The target was a DUF4258 domain-containing protein from unclassified Nitrospira, and the binder was a 77-residue minibinder. Every structure here was computed, and every effect reflects how a structure prediction model scored the interface; none has been confirmed by experiment.

Target sequence: MVRCDQESDEGKNPPALSVTDISALARAVLEGSCSLIPTDHFKKRSRERDFSVQDALEVFHTGTVSSAPIWNDKTKSWNYDIAGIDLNGDELTVRVAPSKQGLVLVTAF

Starting binder sequence: MSDLDDYPLDGLSEEERRAVREQLRRVRELRAEARGEDPIRIFKEVMDQAWDENGGNARVYLAAARRFLEELRRRRQ

Variant 1: L62M

The first mutation, L62M, exchanged one hydrophobic side chain for another in the binder's third helix, and it was expected to enhance affinity by a large margin. In the starting design, Leu62 lay against the target's Leu30 and His61, both on helices. Met62 kept those two neighbors and added a third, the target's Leu57. Methionine is longer and more flexible than leucine, which probably let it cover more of this largely greasy patch. L62M was carried forward, so the best design so far now had Met62.

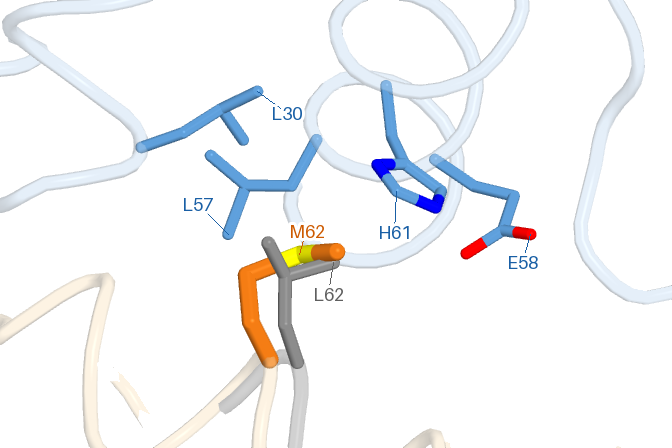
Close-up of L62M, with the old side chain in gray, the new one in orange and the target's residues, including Leu30, Leu57 and His61, in blue. The close-ups each come from a single predicted structure, whose polar contacts are dashed; the text counts only contacts that most of the models share.

Variant 2: D6P

D6P replaced an acidic residue with proline in the loop near the start of the binder. Affinity was again expected to be enhanced, this time by a plain but smaller step. Asp6 had made no lasting contact with the target, and Pro6 only grazed the target's His61. The clearer change came next door, where the binder's Tyr7 gained a hydrogen bond to that same histidine. Proline restricts the backbone, so it may have helped hold the loop in a useful shape, though the contacts alone can't show this. The best design so far now carried L62M and D6P.

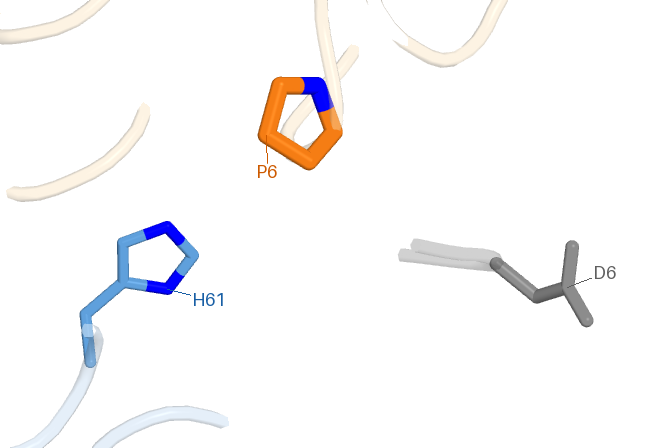
Close-up of D6P beside the target's His61, with the old binder laid onto the new pose.

Variant 3: A65R

In A65R, a small alanine on the third helix became a large, positively charged arginine. The mutation was expected to reduce affinity greatly. Ala65 had touched the target's Gln54 and Leu87 only lightly, whereas Arg65 formed a salt bridge with the target's Glu58. That new bond came with losses elsewhere: the binder's Ile40 no longer reached Asn88, Phe43 left Gln54, and Lys44 gave up its hydrogen bond to the backbone of Asp50. A likely reading is that so bulky a side chain disturbed its surroundings, and that one added salt bridge did not make up for it. The best design so far kept Ala65.

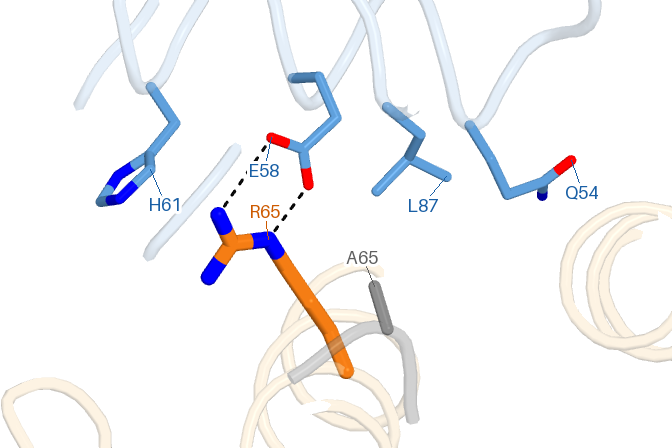
Close-up of A65R, with the target's Gln54, Glu58, His61 and Leu87 drawn.

Variant 4: Y7F

Y7F removed only the hydroxyl group of Tyr7, in the binder's first loop. Affinity was expected to stay about the same. Tyr7 had both hydrogen-bonded to the target's His61 and rested against it; Phe7 kept the second contact and lost the first. Meanwhile the neighboring Pro6 settled more firmly against His61. The aromatic ring, rather than the hydroxyl, may have been the part that mattered here. With no gain to carry forward, Tyr7 stayed in the best design so far.

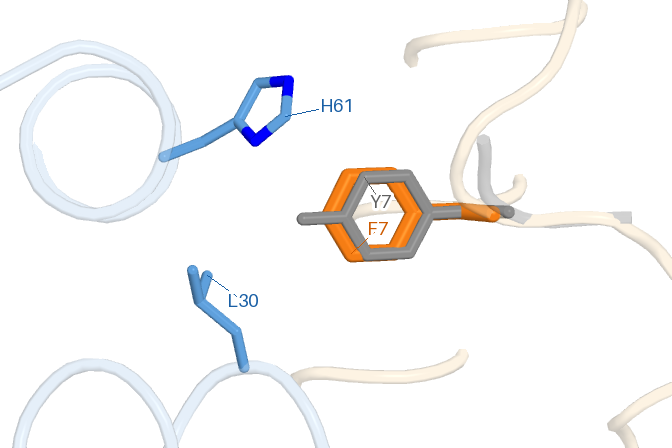
Close-up of Y7F, with the target's Leu30 and His61 drawn.

Variant 5: F43T, Y61L and A65Q

Three mutations came together: F43T in the second helix, and Y61L and A65Q in the third. Jointly, they were expected to reduce affinity greatly. Phe43 had lain against the target's Gln54 and Leu87, but Thr43 barely reached Gln54. Leu61 still covered Gln54 and Leu57, though the backbone hydrogen bond from position 61 to Gln54 was gone. Gln65 made fuller contact with Gln54 and Leu87 than alanine had. Farther off, Arg41 lost its salt bridge with Asp50, and Lys44 lost its hydrogen bond to that residue's backbone. Swapping a large aromatic for a small polar residue at position 43 may have contributed, but the share of each mutation is unknown. None was kept.

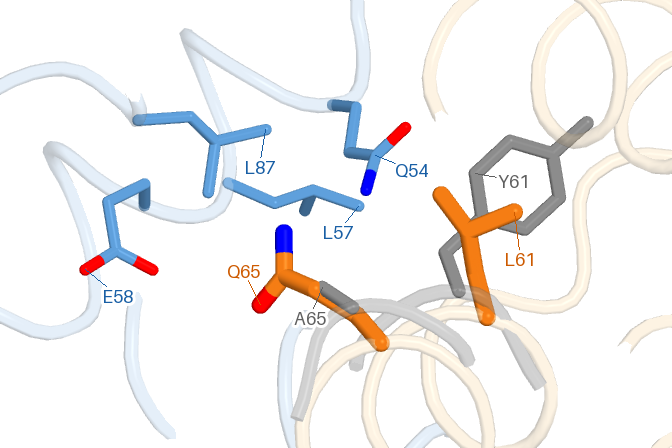
Close-up of Y61L and A65Q, with the target's Gln54, Leu57, Glu58 and Leu87 drawn.

Variant 6: L69G

L69G stripped the side chain from a leucine near the end of the third helix. A large reduction in affinity was expected. Leu69 had made only slight contact with the target's Leu87, and Gly69 made none that lasted. The binder's Ile40 also lost its contacts with Leu87 and Asn88. So small a direct contact hardly accounts for so large an effect. Glycine tends to loosen helices, so the damage may have come through the binder's own structure. Leu69 remained in the best design so far.

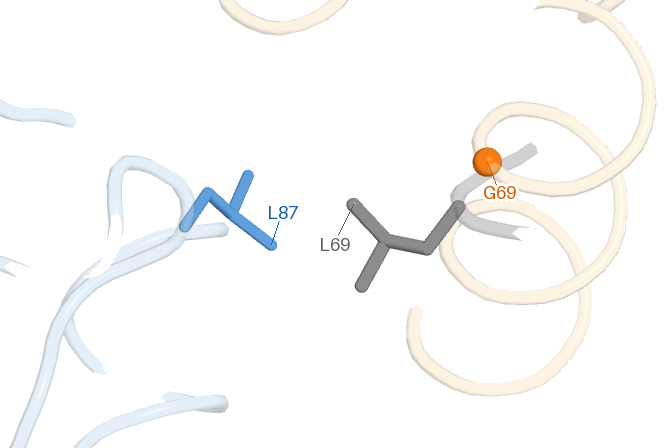
Close-up of L69G beside the target's Leu87.

Variant 7: Y7F, R41E and K44A

This variant joined Y7F, in the loop, with R41E and K44A, both in the second helix. The combination was expected to reduce affinity greatly. In the best design so far, Arg41 formed a salt bridge with the target's Asp50. Lys44 did more: it formed a salt bridge with Asp55, hydrogen-bonded to the backbone of Asp50, and lay against Ser52, Asp55 and Leu87. The model could not place the variant with confidence, so its new contacts can't be read. Y7F alone had changed little, which points to the other two. Both removed positive charge facing acidic residues, and R41E added a negative one, a likely source of repulsion. The best design so far was unchanged.

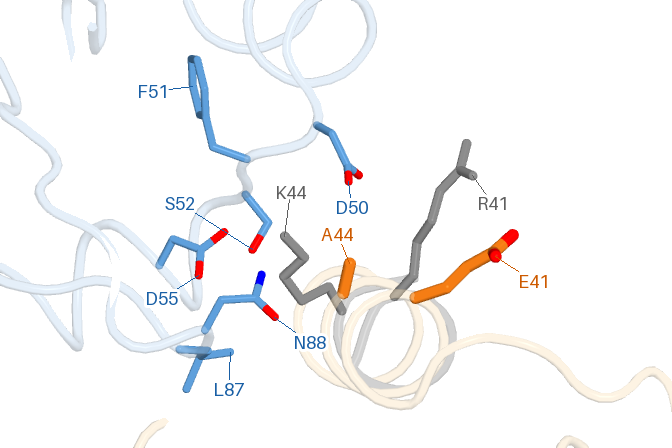
Close-up of K44A and R41E, with the variant laid onto the earlier design's pose and the target's Asp50, Ser52, Asp55 and Leu87 among the residues drawn.

Variant 8: F43E, K44A and R59D

Here F43E and K44A, in the second helix, were combined with R59D in the third. Affinity was expected to fall greatly. Before the change, Phe43 covered the target's Gln54 and Leu87, Lys44 held Asp50 and Asp55, and Arg59 lay along Glu31 and Gly32. The binding pose was again too uncertain to show what replaced these contacts. All three mutations shifted the binder's charge toward the negative, close to acidic residues of the target, which probably worked against binding. Their separate effects can't be told apart, and none was carried forward.

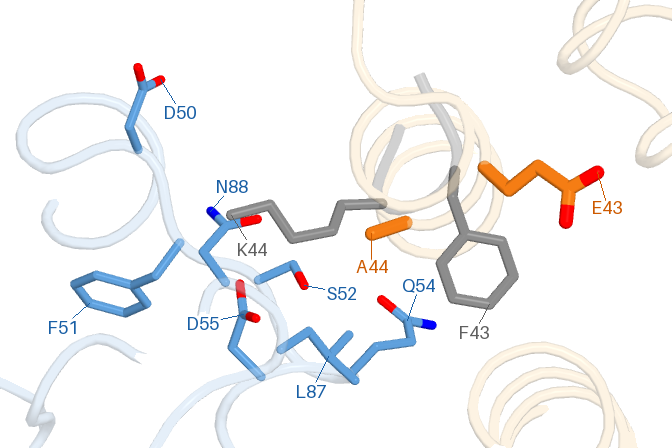
Close-up of K44A and F43E, with the target's Asp50, Gln54, Asp55 and Leu87 among the residues drawn.

Variant 9: I40V

I40V trimmed a single carbon from a hydrophobic residue in the second helix. Even so, it was expected to reduce affinity by a large margin. Ile40 had rested against the target's Leu87 and Asn88, in a loop, and Val40 touched the same two residues. The contacts therefore don't explain the result. Valine is slightly smaller, so it may have filled the space less well, but that is only a guess. Ile40 stayed.

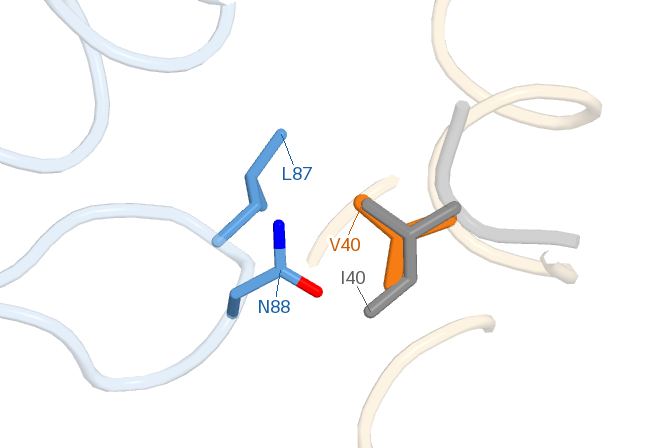
Close-up of I40V, with the target's Leu87 and Asn88 drawn.

Variant 10: Y7F, R35P and Y61F

Three mutations were made at once: Y7F in the first loop, R35P in a later loop, and Y61F in the third helix. Together they were expected to enhance affinity, by a plain margin. Phe7 kept its place against the target's His61 without the hydrogen bond, and Pro6 moved into closer contact there. Phe61 preserved everything Tyr61 had done, including the backbone hydrogen bond to Gln54 and the contacts with Gln54 and Leu57. Position 35 didn't touch the target before or after, and Arg41 lost its salt bridge with Asp50. The contacts don't explain the gain. Y7F alone had been neutral, but the roles of the other two were not separated. All three mutations joined L62M and D6P in the best design so far.

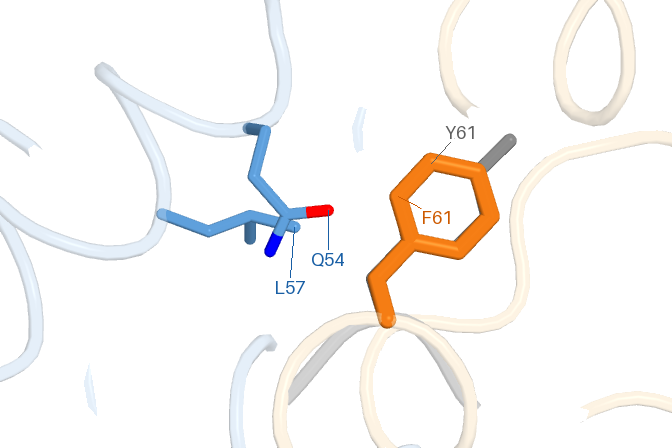
Close-up of Y61F, with the target's Gln54 and Leu57 drawn.

Variant 11: I40T, K44T and M47H

I40T, K44T and M47H all fell in the second helix. This set was expected to reduce affinity greatly. Ile40 had covered the target's Leu87 and Asn88, Lys44 had bonded to Asp50 and Asp55, and Met47 had made slight contact with Gln54. No reliable pose emerged for the variant, so the replacements could not be examined. Threonine carries no charge to pair with Asp55, and it is more polar than isoleucine, so losses at positions 44 and 40 are both plausible causes. The best design so far kept all three original residues.

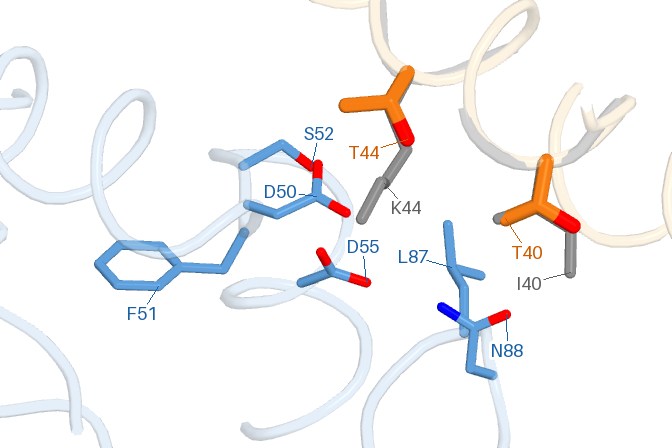
Close-up of K44T and I40T, with the variant laid onto the earlier design's pose and the target's Asp50, Asp55, Leu87 and Asn88 among the residues drawn.

Variant 12: R66K

R66K swapped one positively charged side chain for another in the third helix. It was expected to reduce affinity, plainly though not drastically. Arg66 had formed a salt bridge with the target's Glu58, while Lys66 made no lasting contact. Arg41 regained its salt bridge with Asp50, but Pro6 came away from His61. Positive charge alone was apparently not enough at this position; arginine's larger head group may have suited Glu58 better. Arg66 was retained.

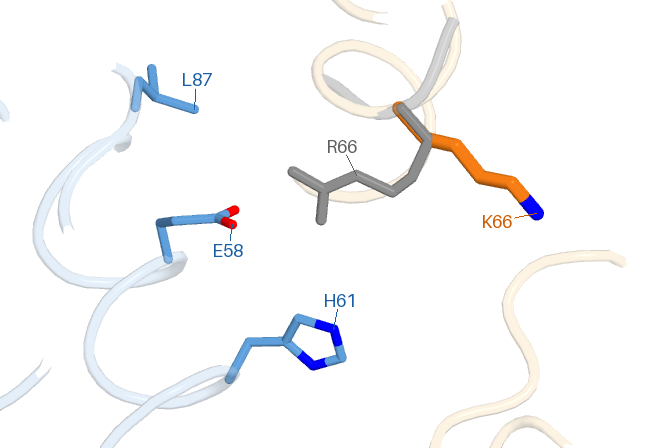
Close-up of R66K, with the target's Glu58, His61 and Leu87 drawn.

Variant 13: F61S

F61S put a small polar residue where a large aromatic one had been, in the third helix. Little change in affinity was expected. Phe61 had lain against the target's Gln54 and Leu57 and hydrogen-bonded to Gln54 through its backbone. Ser61 gave up that coverage but formed a hydrogen bond to Gln54. Around it, Phe7 reached Leu30, Arg41 regained its salt bridge with Asp50, and Met47 made a backbone hydrogen bond to Gln54, while Phe43 lost Gln54 and Lys44 lost Ser52. These gains may have offset the losses. Phe61 stayed in the best design so far.

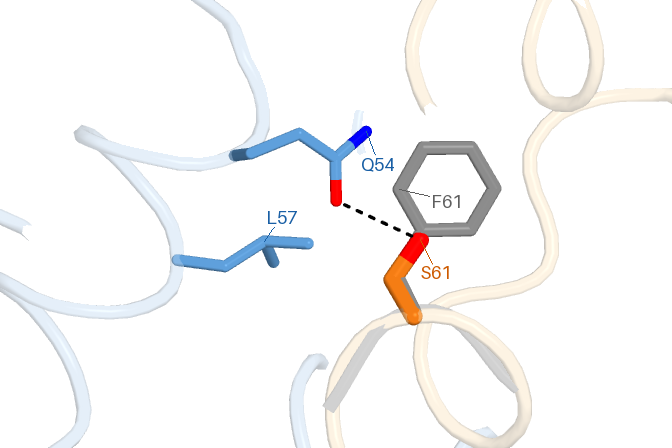
Close-up of F61S, with the target's Gln54 and Leu57 drawn.

Variant 14: R41Y, W51F and A58Y

R41Y and W51F, in the second helix, were paired with A58Y at the third. The three together were expected to reduce affinity greatly. Arg41 had only brushed the target's Asp50. Trp51 had covered Leu36, Pro38 and Val53, and Ala58 had sat against Val29, Leu30 and Leu57. The variant's pose was too doubtful to interpret. Tyrosine is far larger than alanine and may not have fitted at position 58, while phenylalanine offers less surface than tryptophan, but the blame can't be divided. All three original residues stayed.

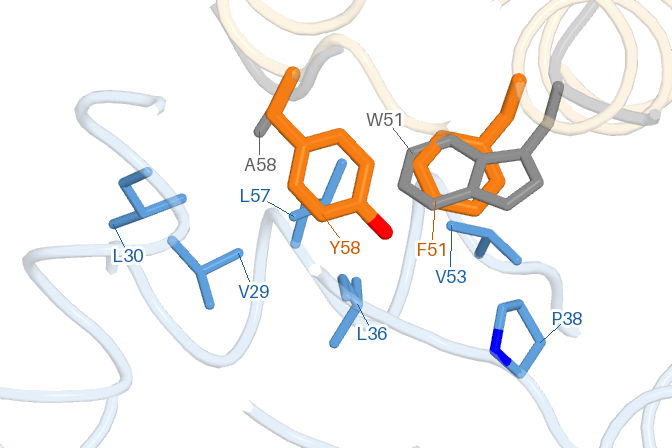
Close-up of A58Y and W51F, with the variant laid onto the earlier design's pose and the target's Val29, Leu30, Leu36, Pro38, Val53 and Leu57 drawn.

Variant 15: F61H

F61H placed a histidine, aromatic but polar, at position 61. Affinity was expected to hold roughly steady. His61 of the binder kept the backbone hydrogen bond to the target's Gln54 and added a second hydrogen bond to it, but lost the contacts Phe61 had made by lying against Gln54 and Leu57. Phe7 also reached Leu30, and Met47 touched Gln54 more fully. As with serine, polar bonding to Gln54 may have compensated for lost hydrophobic cover. The best design so far did not change.

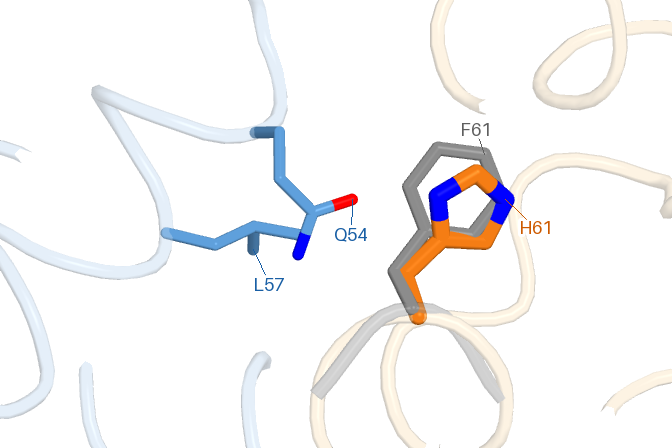
Close-up of F61H, with the target's Gln54 and Leu57 drawn.

Variant 16: M47L, A58G and F61Y

M47L, in the second helix, was combined with A58G and F61Y in the third. As a set, they were expected to reduce affinity, by a plain margin. Leu47 contacted the target's Gln54 more fully than methionine had, and Tyr61 added hydrogen bonds to the backbone of Gln54 and to Glu58. Gly58, however, only skimmed Val29, Leu30 and Gly32, and both Pro6 and Phe7 lost His61. Removing alanine's small hydrophobic side chain may have weakened the contact with Leu30, though the three effects were not separated. None of the mutations was kept.

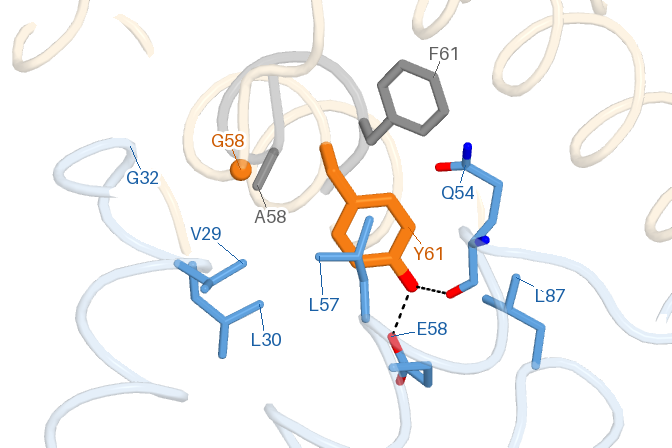
Close-up of F61Y and A58G, with the target's Val29, Leu30, Gln54, Leu57 and Glu58 among the residues drawn.

The overall best was therefore the design from variant 10, carrying D6P, Y7F, R35P, Y61F and L62M. Its affinity was expected to be greatly enhanced over the starting design.

Final binder sequence: MSDLDPFPLDGLSEEERRAVREQLRRVRELRAEAPGEDPIRIFKEVMDQAWDENGGNARVFMAAARRFLEELRRRRQ

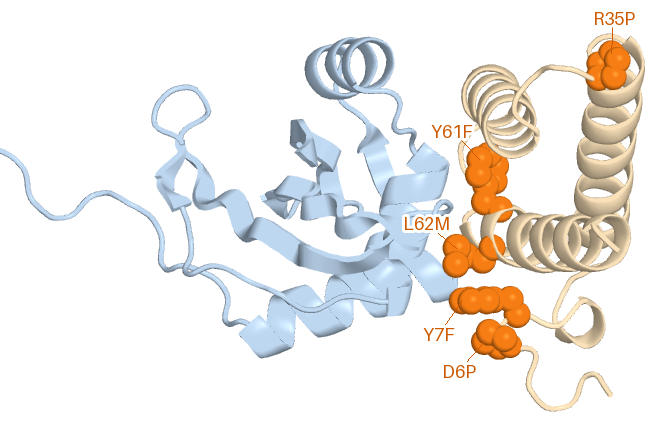
The whole final complex, with the target in pale blue, the binder in pale orange and the side chains that differ from the start shown as orange spheres.

What this target wants from a binder

The predictions favored a hydrophobic third helix against the target's Val29, Leu30, Leu57 and His61. Methionine at position 62 had the clearest support, since it was tested alone. Alanine at 58 seemed to suit its site, as variants with glycine or tyrosine there fared worse, but always alongside other mutations. Position 61 was forgiving: phenylalanine, serine and histidine were predicted to perform about equally.

In the second helix, isoleucine at 40 was favored over even the closely similar valine. Phenylalanine at 43 and tryptophan at 51 covered hydrophobic parts of the target, and every variant that replaced either one fared much worse, though never with that mutation alone. The same caution applies to Lys44, whose positive charge faced Asp50 and Asp55. At position 66, arginine was preferred to lysine opposite Glu58.

In the first loop, proline at 6 was favored, and either tyrosine or phenylalanine served at 7, beside His61.

The predictions advised against a bulky arginine at position 65, even though it gained a salt bridge, and against glycine at 69, where the direct contact was slight but the expected loss was large. Negative charge near the target's acidic residues also looked unwise, although it was tested only in combinations.